User: An exposed phenylalanine sits on a loop of this anti-sigma factor antagonist from Actinomycetes, with acidic residues nearby. How does my minibinder meet that site?

Target: MRDSDPTSTEPTPLSDLSAPEPVDARLTVDLVFDDGTVIVSPVGELDYDSVHVLRGRLREALDRSAERVVVDCRGIAFCDSTGLNLLLTTRLEALRAQRTLVLARVASPMARLLELTGTDAVFDIRPDLTAPAAC

Starting binder: PPPRPAPLPPRNVERVRRNLRRVGDNPIIAVLEDEAGEFVRLKIERIGGRYVILAQRESEDEPVVYEADDPEAALRLFLGQ

Predicted starting complex, target first:
């Protein structure tokens, strides 16, 4: 004997509208650990509202790296000077910890922001993740 | 007279709006692309309680300044509204 009564209702529910993903997920960050290097892969928009997400992950990456932190910029759809300042600060933190920070796969408009601010000469910028400086 | 610059796509308008609402003691610098593919260099500041946008397209020799007492008014001036 079953307590359910399926014969009275079989409507198409209209409640799917009540469970969308939060709009605050504008930036996600993955870490990959590879023999003394941590690859940090942000995807989305890096600005005042999202920068704290990347800051936490970069701190974890620095704590768990032995030599290098590589930020894979391929997935960054937007970056302003707030995001750039985090990367500059992280570079200094890495240097103080005797590690390096590398930016990989930087594209426009982020590349134009780096040029505008003169910081393209500051960062170690690589065209891909397999650049030979790892050897 | 030179043709009017292309508009910013709505996503870039929202990025400017967010930066205006968040700007504090430090300027916010960004580069955006308009609908014609021209880059626009922006510096957003708060100076003396006012909101200031310095904007310069690649085709312009000097930045253009927009300023107002609140972020939406500054944005409307920048957009030509």
């Amino acid at each position: 004997m079953r307590d359910s009564d399926p014969t009275s209702t079989e409507p198409t529910p209209l409640s799917d509208l009540s469970a969308p993903e939060p709009v605050d997920a504008r930036l996600t960050v993955d870490l990959v650990f590879d023999d003394g290097t941590v690859i940090v892969s942000p995807v989305g928009e890096l600005d005042y509202d999202s920068v704290h997400v990347l800051r936490g992950r970069l701190r974890e990456a620095l704590d768990r790296s032995a030599e290098r932190v590589v930020v894979d910029c391929r997935g960054i759809a937007f970056c302003d000077s707030t995001g750039l300042n985090l990367l500059l600060t992280t570079r200094l933190e890495a240097l103080r910890a005797q590690r390096t920070l590398v930016l990989a796969r930087v594209a426009s408009p982020m590349a134009r922001l780096l040029e505008l601010t003169g910081t393209d000469a500051v960062f170690d910028i690589r065209p891909d993740l397999t650049a030979p400086a790892a050897c | 007279p030179p043709p009017r610059p292309a508009p910013l796509p709505p996503r870039n308008v929202e990025r400017v709006r967010r930066n205006l609402r968040r700007v504090g003691d430090n300027p916010i610098i960004a580069v955006l692309e308009d609908e014609a593919g021209e880059f626009v260099r922006l510096k957003i500041e708060r100076i003396g309680g006012r909101y200031v946008i310095l904007a310069q397209r690649e085709s312009e020799d000097e930045p253009v300044v927009y300023e107002a007492d609140d972020p939406e008014a500054a944005l409307r001036l920048f957009l030509g509204q």

Advisor: Every structure and binding effect described here is predicted by computation, not measured. The target's Phe78 lies against the binder's Arg15, Ala30 and Leu32. Arginines on the binder's first helix pair with target Glu45 and Asp49, while its first two strands meet a helical patch formed by target Pro109, Arg112, Leu113 and Leu116.

User: The first step is G24R. What happens?

Advisor: The binder's Gly24 sits in a loop and has no lasting contact with the target. The mutant ranks about the same, so the starting design remains the running best. The arginine only grazes target Tyr48, and binder Arg22 settles against target Asp49, apparently adding little.

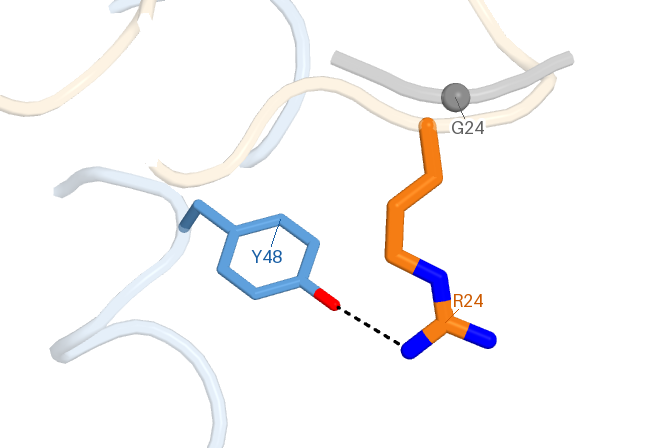
G24R beside target Tyr48, with the old side chain in gray, the new one in orange and target residues in blue. The close-ups each come from a single predicted structure, whose polar contacts are dashed; the description keeps to bonds found in a majority of the models.

User: What about R22E?

Advisor: Arg22, on the binder's first helix, rests against target Tyr48 and forms a salt bridge with Asp49. The predicted effect is strongly negative, and no reliable bound arrangement emerges. Reversing the charge probably turns attraction to Asp49 into repulsion.

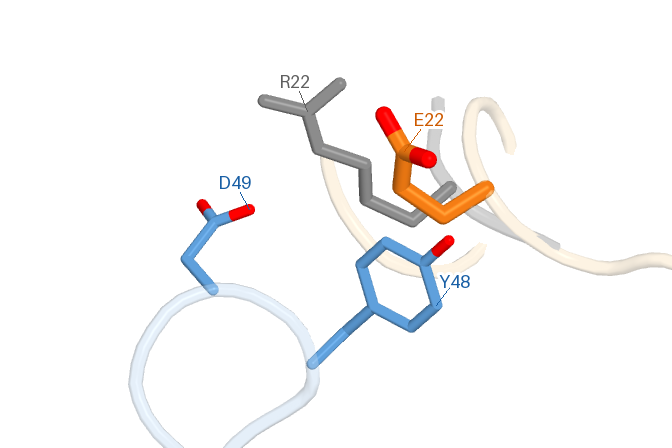
R22E with target Tyr48 and Asp49.

User: And L32K?

Advisor: Leu32, on the binder's first strand, lies against target Phe78. With lysine there, the design is far less likely to bind, by the model. Its placement is uncertain, but a charged group is plausibly a poor substitute for hydrocarbon beside that ring.

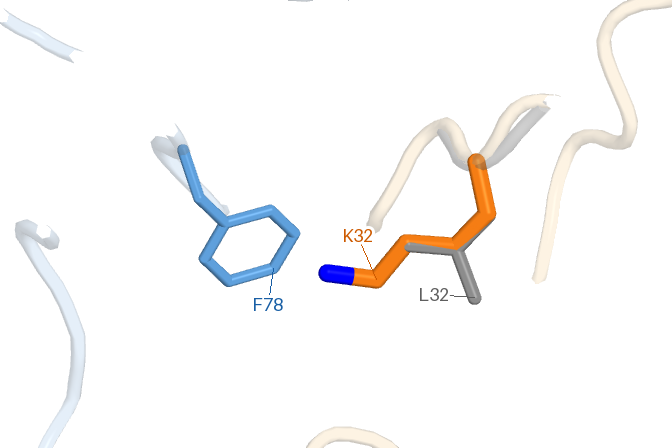
L32K, overlaid on the earlier design's pose, with target Phe78.

User: How does L32Y fare at the same position?

Advisor: This gives target Phe78 an aromatic neighbor in place of leucine. It ranks far worse, with no dependable complex to inspect. Aromatic rings can pack well together, so the trouble may be tyrosine's bulk or its polar hydroxyl.

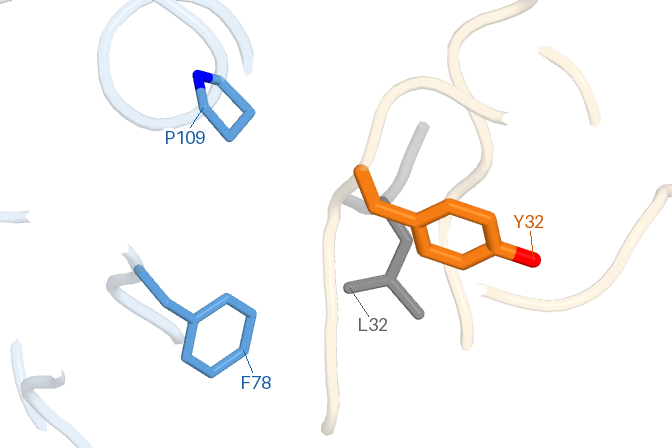
L32Y, overlaid on the earlier design's pose, with target Phe78 and Pro109.

User: What does I28H+I29N do?

Advisor: Both are on the binder's first strand. Ile28 touches target Asp80, while Ile29 hydrogen-bonds through its backbone to target Ser81 and nestles against Leu113 and Leu116. The pair has a strongly negative predicted effect, leaving the binding geometry unresolved. Losing a hydrophobic partner for the two leucines is a plausible cause, though this step cannot separate the mutations.

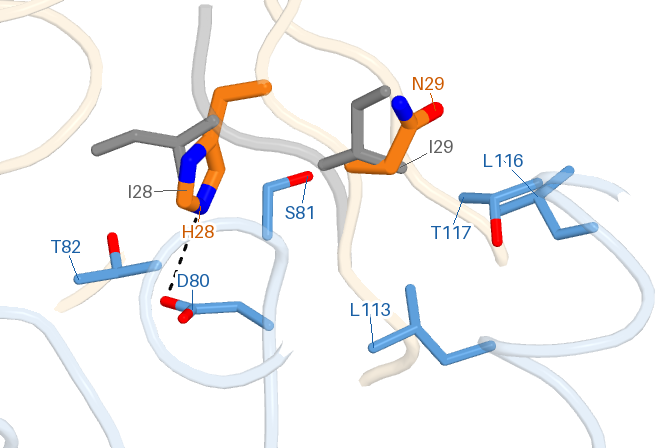
I28H+I29N with target Asp80, Ser81, Thr82, Leu113, Leu116 and Thr117.

User: Next is V31Y.

Advisor: The binder's Val31 fits among target Pro109, Arg112 and Leu113. The tyrosine version ranks far worse and cannot be placed with confidence. A space suited to a compact, branched side chain probably cannot take a large ring.

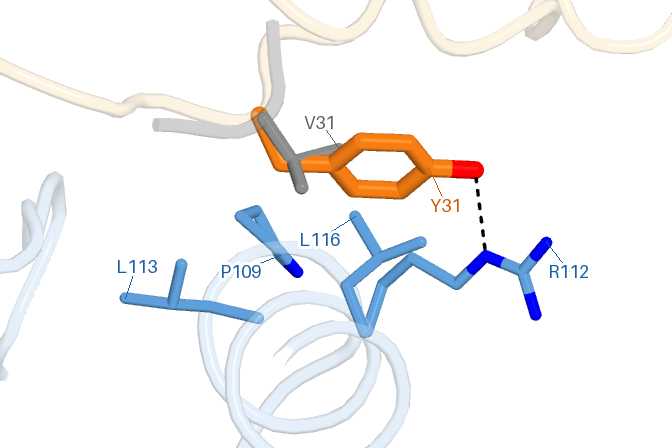
V31Y with target Pro109, Arg112, Leu113 and Leu116.

User: What happens with P27T?

Advisor: Pro27, in the loop just before the binder's first strand, only brushes target Ser81. By the model, the mutant is much less likely to bind, and it has no well-defined position on the target. So light a contact does not explain this. Proline restricts the backbone and may hold the strand in its binding shape.

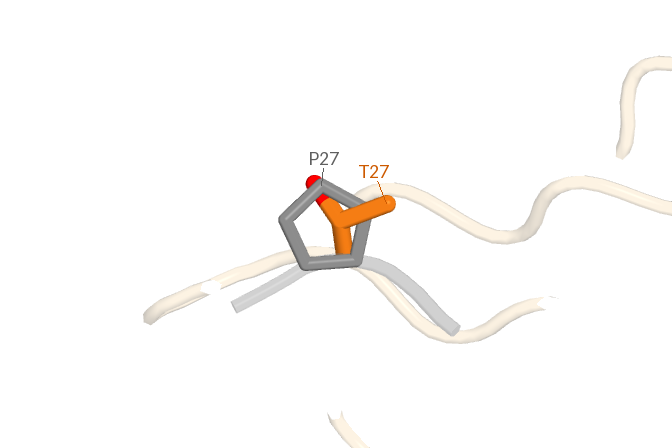
P27T, overlaid on the earlier design's pose.

User: And E45Q?

Advisor: This is the binder's own Glu45, on its second strand, which makes no persistent target contact. The predicted effect is positive, and E45Q is carried forward in the running best. Gln45 does not engage the target either, so contacts offer no explanation. Removing a negative charge might suit a binder approaching an acidic site.

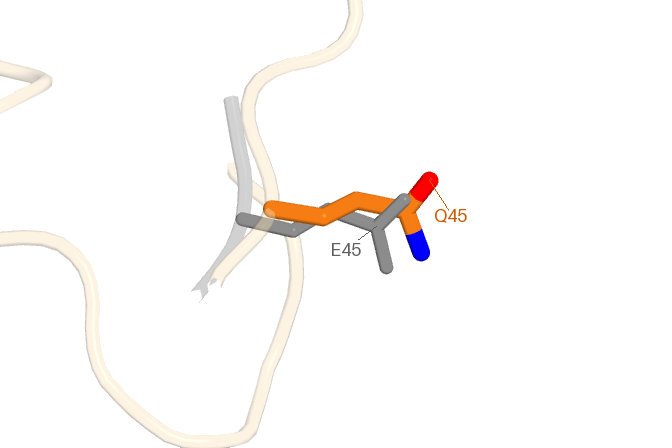
E45Q on the binder, with no target residue near enough to draw.

User: On that background, what does F39Y do?

Advisor: Phe39, on the binder's second strand, covers target Ser108, Pro109 and Arg112. The mutant ranks worse, so phenylalanine stays. Tyrosine keeps Ser108 and Pro109 but loses Arg112, while binder Arg18 gains a salt bridge to target Asp49. The added hydroxyl may shift the ring out of its best fit.

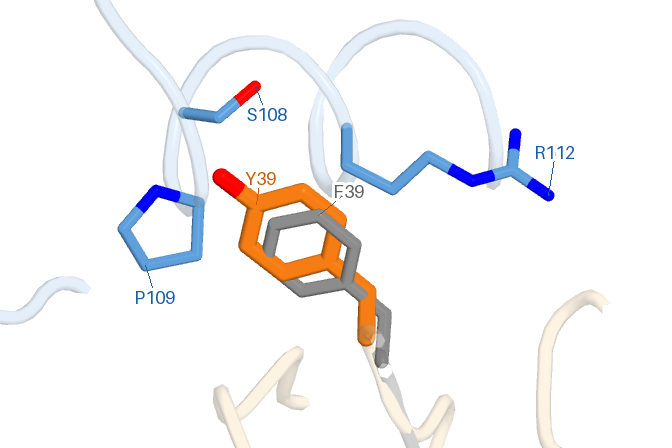
F39Y with target Ser108, Pro109 and Arg112.

User: How about I28A?

Advisor: The binder's Ile28 leans on target Asp80. Shortening it has a strongly negative predicted effect, and no trustworthy complex results. Isoleucine may supply both contact surface and a branched shape that favors a strand, and alanine offers little of either.

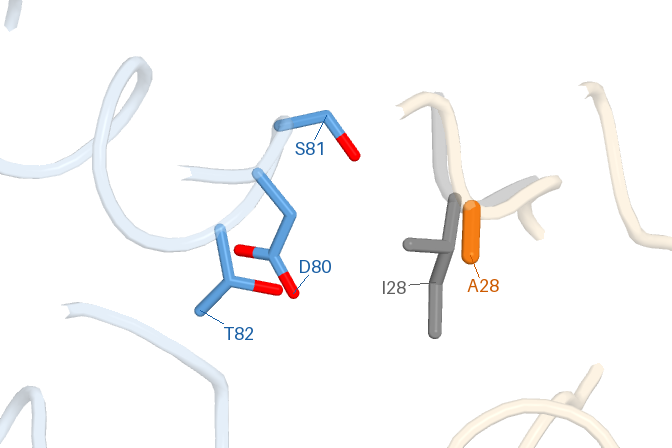
I28A with target Asp80, Ser81 and Thr82.

User: What comes of R41K?

Advisor: Arg41, on the binder's second strand, lies against target Leu116. The lysine variant ranks far worse. Lys41 has no stable hold on the target, binder Val31 loses target Pro109, and binder Phe39 loses target Ser108. Since the charge is unchanged, arginine's reach and broad, flat tip are probably what matter.

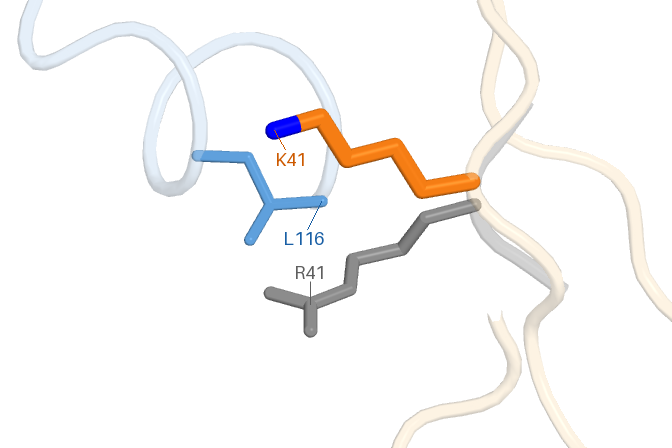
R41K with target Leu116.

User: And R15A?

Advisor: From the binder's first helix, Arg15 touches target Phe78 and Glu45, forming a salt bridge with the latter. Alanine makes the design far less likely to bind, by the model, and its orientation becomes uncertain. The likely cost is losing a charge pair and cover for the ring at once.

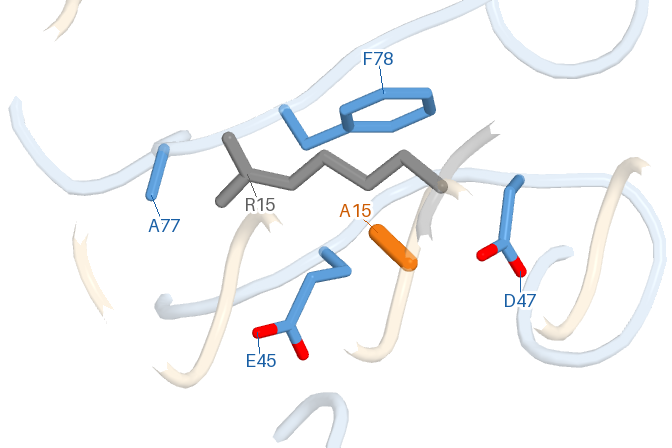
R15A with target Glu45, Asp47, Ala77 and Phe78.

User: What about V31M+E58A?

Advisor: Binder Val31 contacts target Pro109, Arg112 and Leu113, and Glu58, in a binder loop, forms a salt bridge with that same Arg112. The double mutant ranks far worse, without a credible bound structure. Methionine could crowd the patch, and alanine cannot keep the bridge, but neither is tested alone.

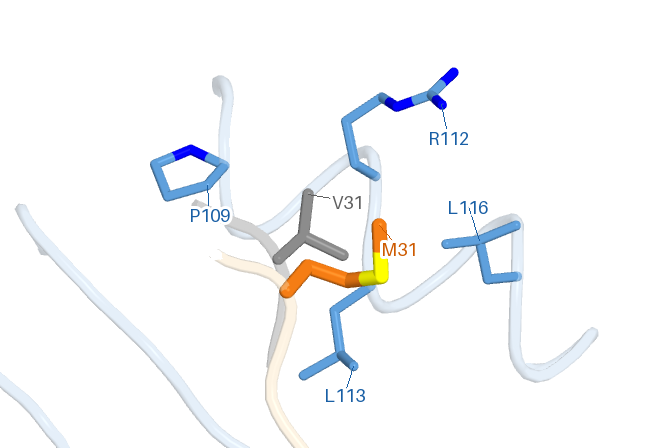
V31M with target Pro109, Arg112, Leu113 and Leu116.

User: How does G24R+L32V do?

Advisor: Binder Gly24 has no regular target partner, and Leu32 meets target Phe78. Together the mutations have a positive predicted effect, and both join E45Q in the running best. Val32 still touches Phe78, Arg24 makes no lasting contact, and binder Asn19 loses its hydrogen bond to target Asp80. G24R alone is neutral in the starting design, which hints that the smaller hydrophobic valine fits better, although the gain could depend on the combination.

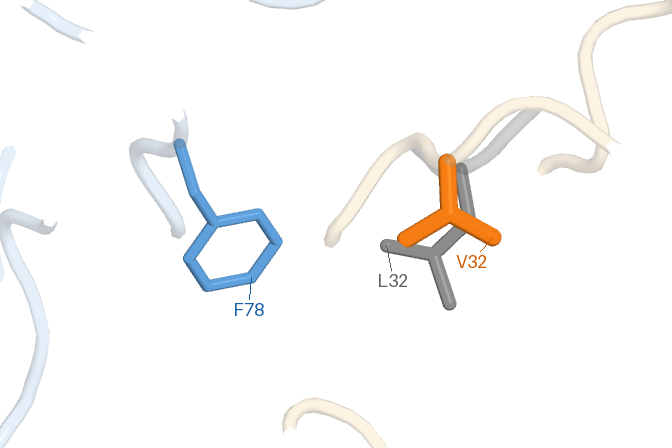
L32V with target Phe78.

User: Next is N19A.

Advisor: Asn19, on the binder's first helix, now only skims target Phe78 and Asp80. The mutant is more likely to bind, by the model, and becomes the running best. Ala19 has no consistent target contact, but binder Arg18 switches its salt bridge from target Glu45 to Asp49, and binder Arg22 packs against Asp49. Alanine may stabilize the helix and let those arginines settle.

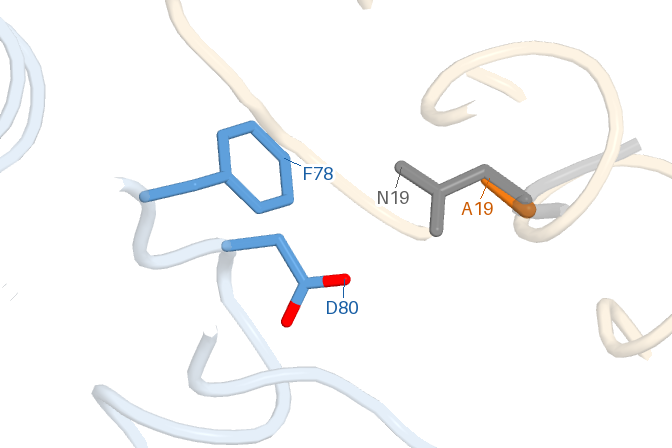
N19A with target Phe78 and Asp80.

User: What does A30I do?

Advisor: Ala30, on the binder's first strand, sits against target Phe78 and Asp80. The predicted effect is strongly negative. Isoleucine keeps both contacts, but binder Val31 loses target Pro109 and binder Val32 loses Phe78. The extra bulk seems to prop the strand away from the surface.

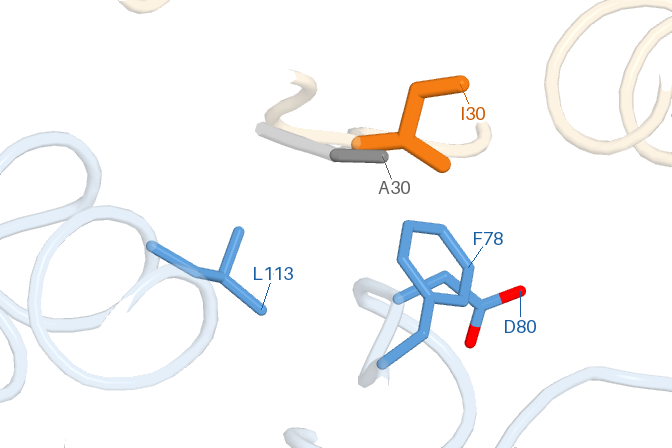
A30I with target Phe78, Asp80 and Leu113.

User: And R18A?

Advisor: Binder Arg18 touches target Arg26, bringing like charges close, and forms a salt bridge with target Asp49. The mutant ranks worse and is not kept. Ala18 no longer engages the target, and binder Val32 loses target Phe78. Arginine's bridge and packing apparently outweigh any repulsion.

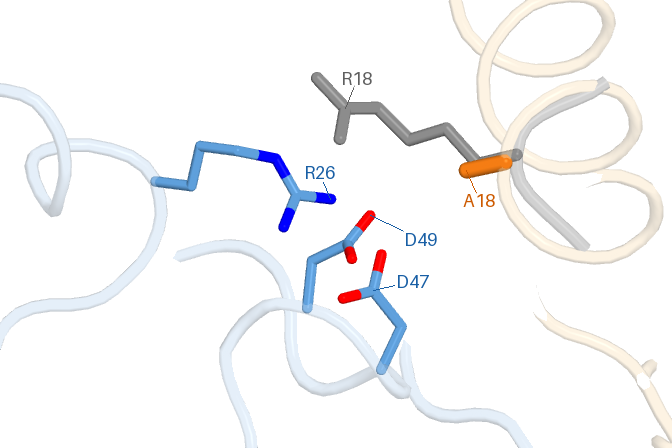
R18A with target Arg26, Asp47 and Asp49.

User: Which design is best overall?

Advisor: The one carrying N19A+G24R+L32V+E45Q. It ranks far better than the start, and its interface is predicted with confidence.

Final binder: PPPRPAPLPPRNVERVRRALRRVRDNPIIAVVEDEAGEFVRLKIQRIGGRYVILAQRESEDEPVVYEADDPEAALRLFLGQ

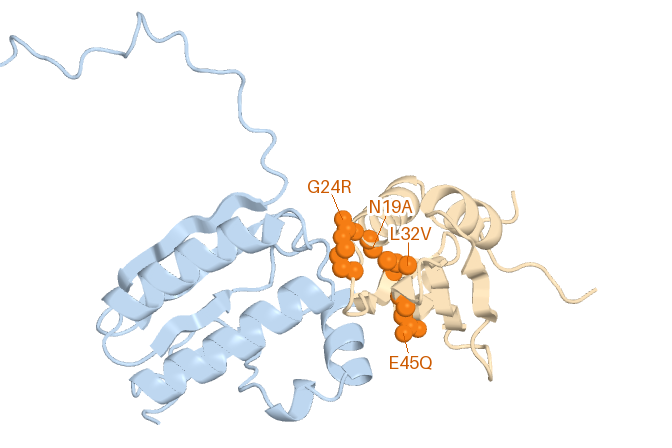
The final complex, with the target in pale blue, the binder in pale orange and side chains that differ from the start as orange spheres.

User: So what does this target want from a binder?

Advisor: The predictions favor a helix that presents arginines to the target's acidic loop residues: binder Arg11 and Arg15 to Glu45, and binder Arg18 and Arg22 to Asp49. Replacing Arg15, Arg18 or Arg22 lowers predicted binding, while Arg11 is untested.

They also favor a closely fitted hydrophobic strand following binder Pro27. Its Ile28 rests on target Asp80, and its Ile29 makes backbone hydrogen bonds to target Ser81 while covering Leu113 and Leu116. Small nonpolar side chains suit the next positions, with binder Ala30 and Val32 against target Phe78 and binder Val31 against the helical patch. Binder Phe39, Arg41 and Glu58 complete the contacts with that patch. Outside the direct contacts, alanine at binder position 19 and glutamine at 45 are preferred.

The predictions argue against adding bulk at binder positions 30 to 32, putting charged or polar side chains on the strand's contact positions, trimming Ile28, or facing target Asp49 with an acid. Even the conservative F39Y and R41K rank worse, so side-chain shape appears to matter here alongside charge.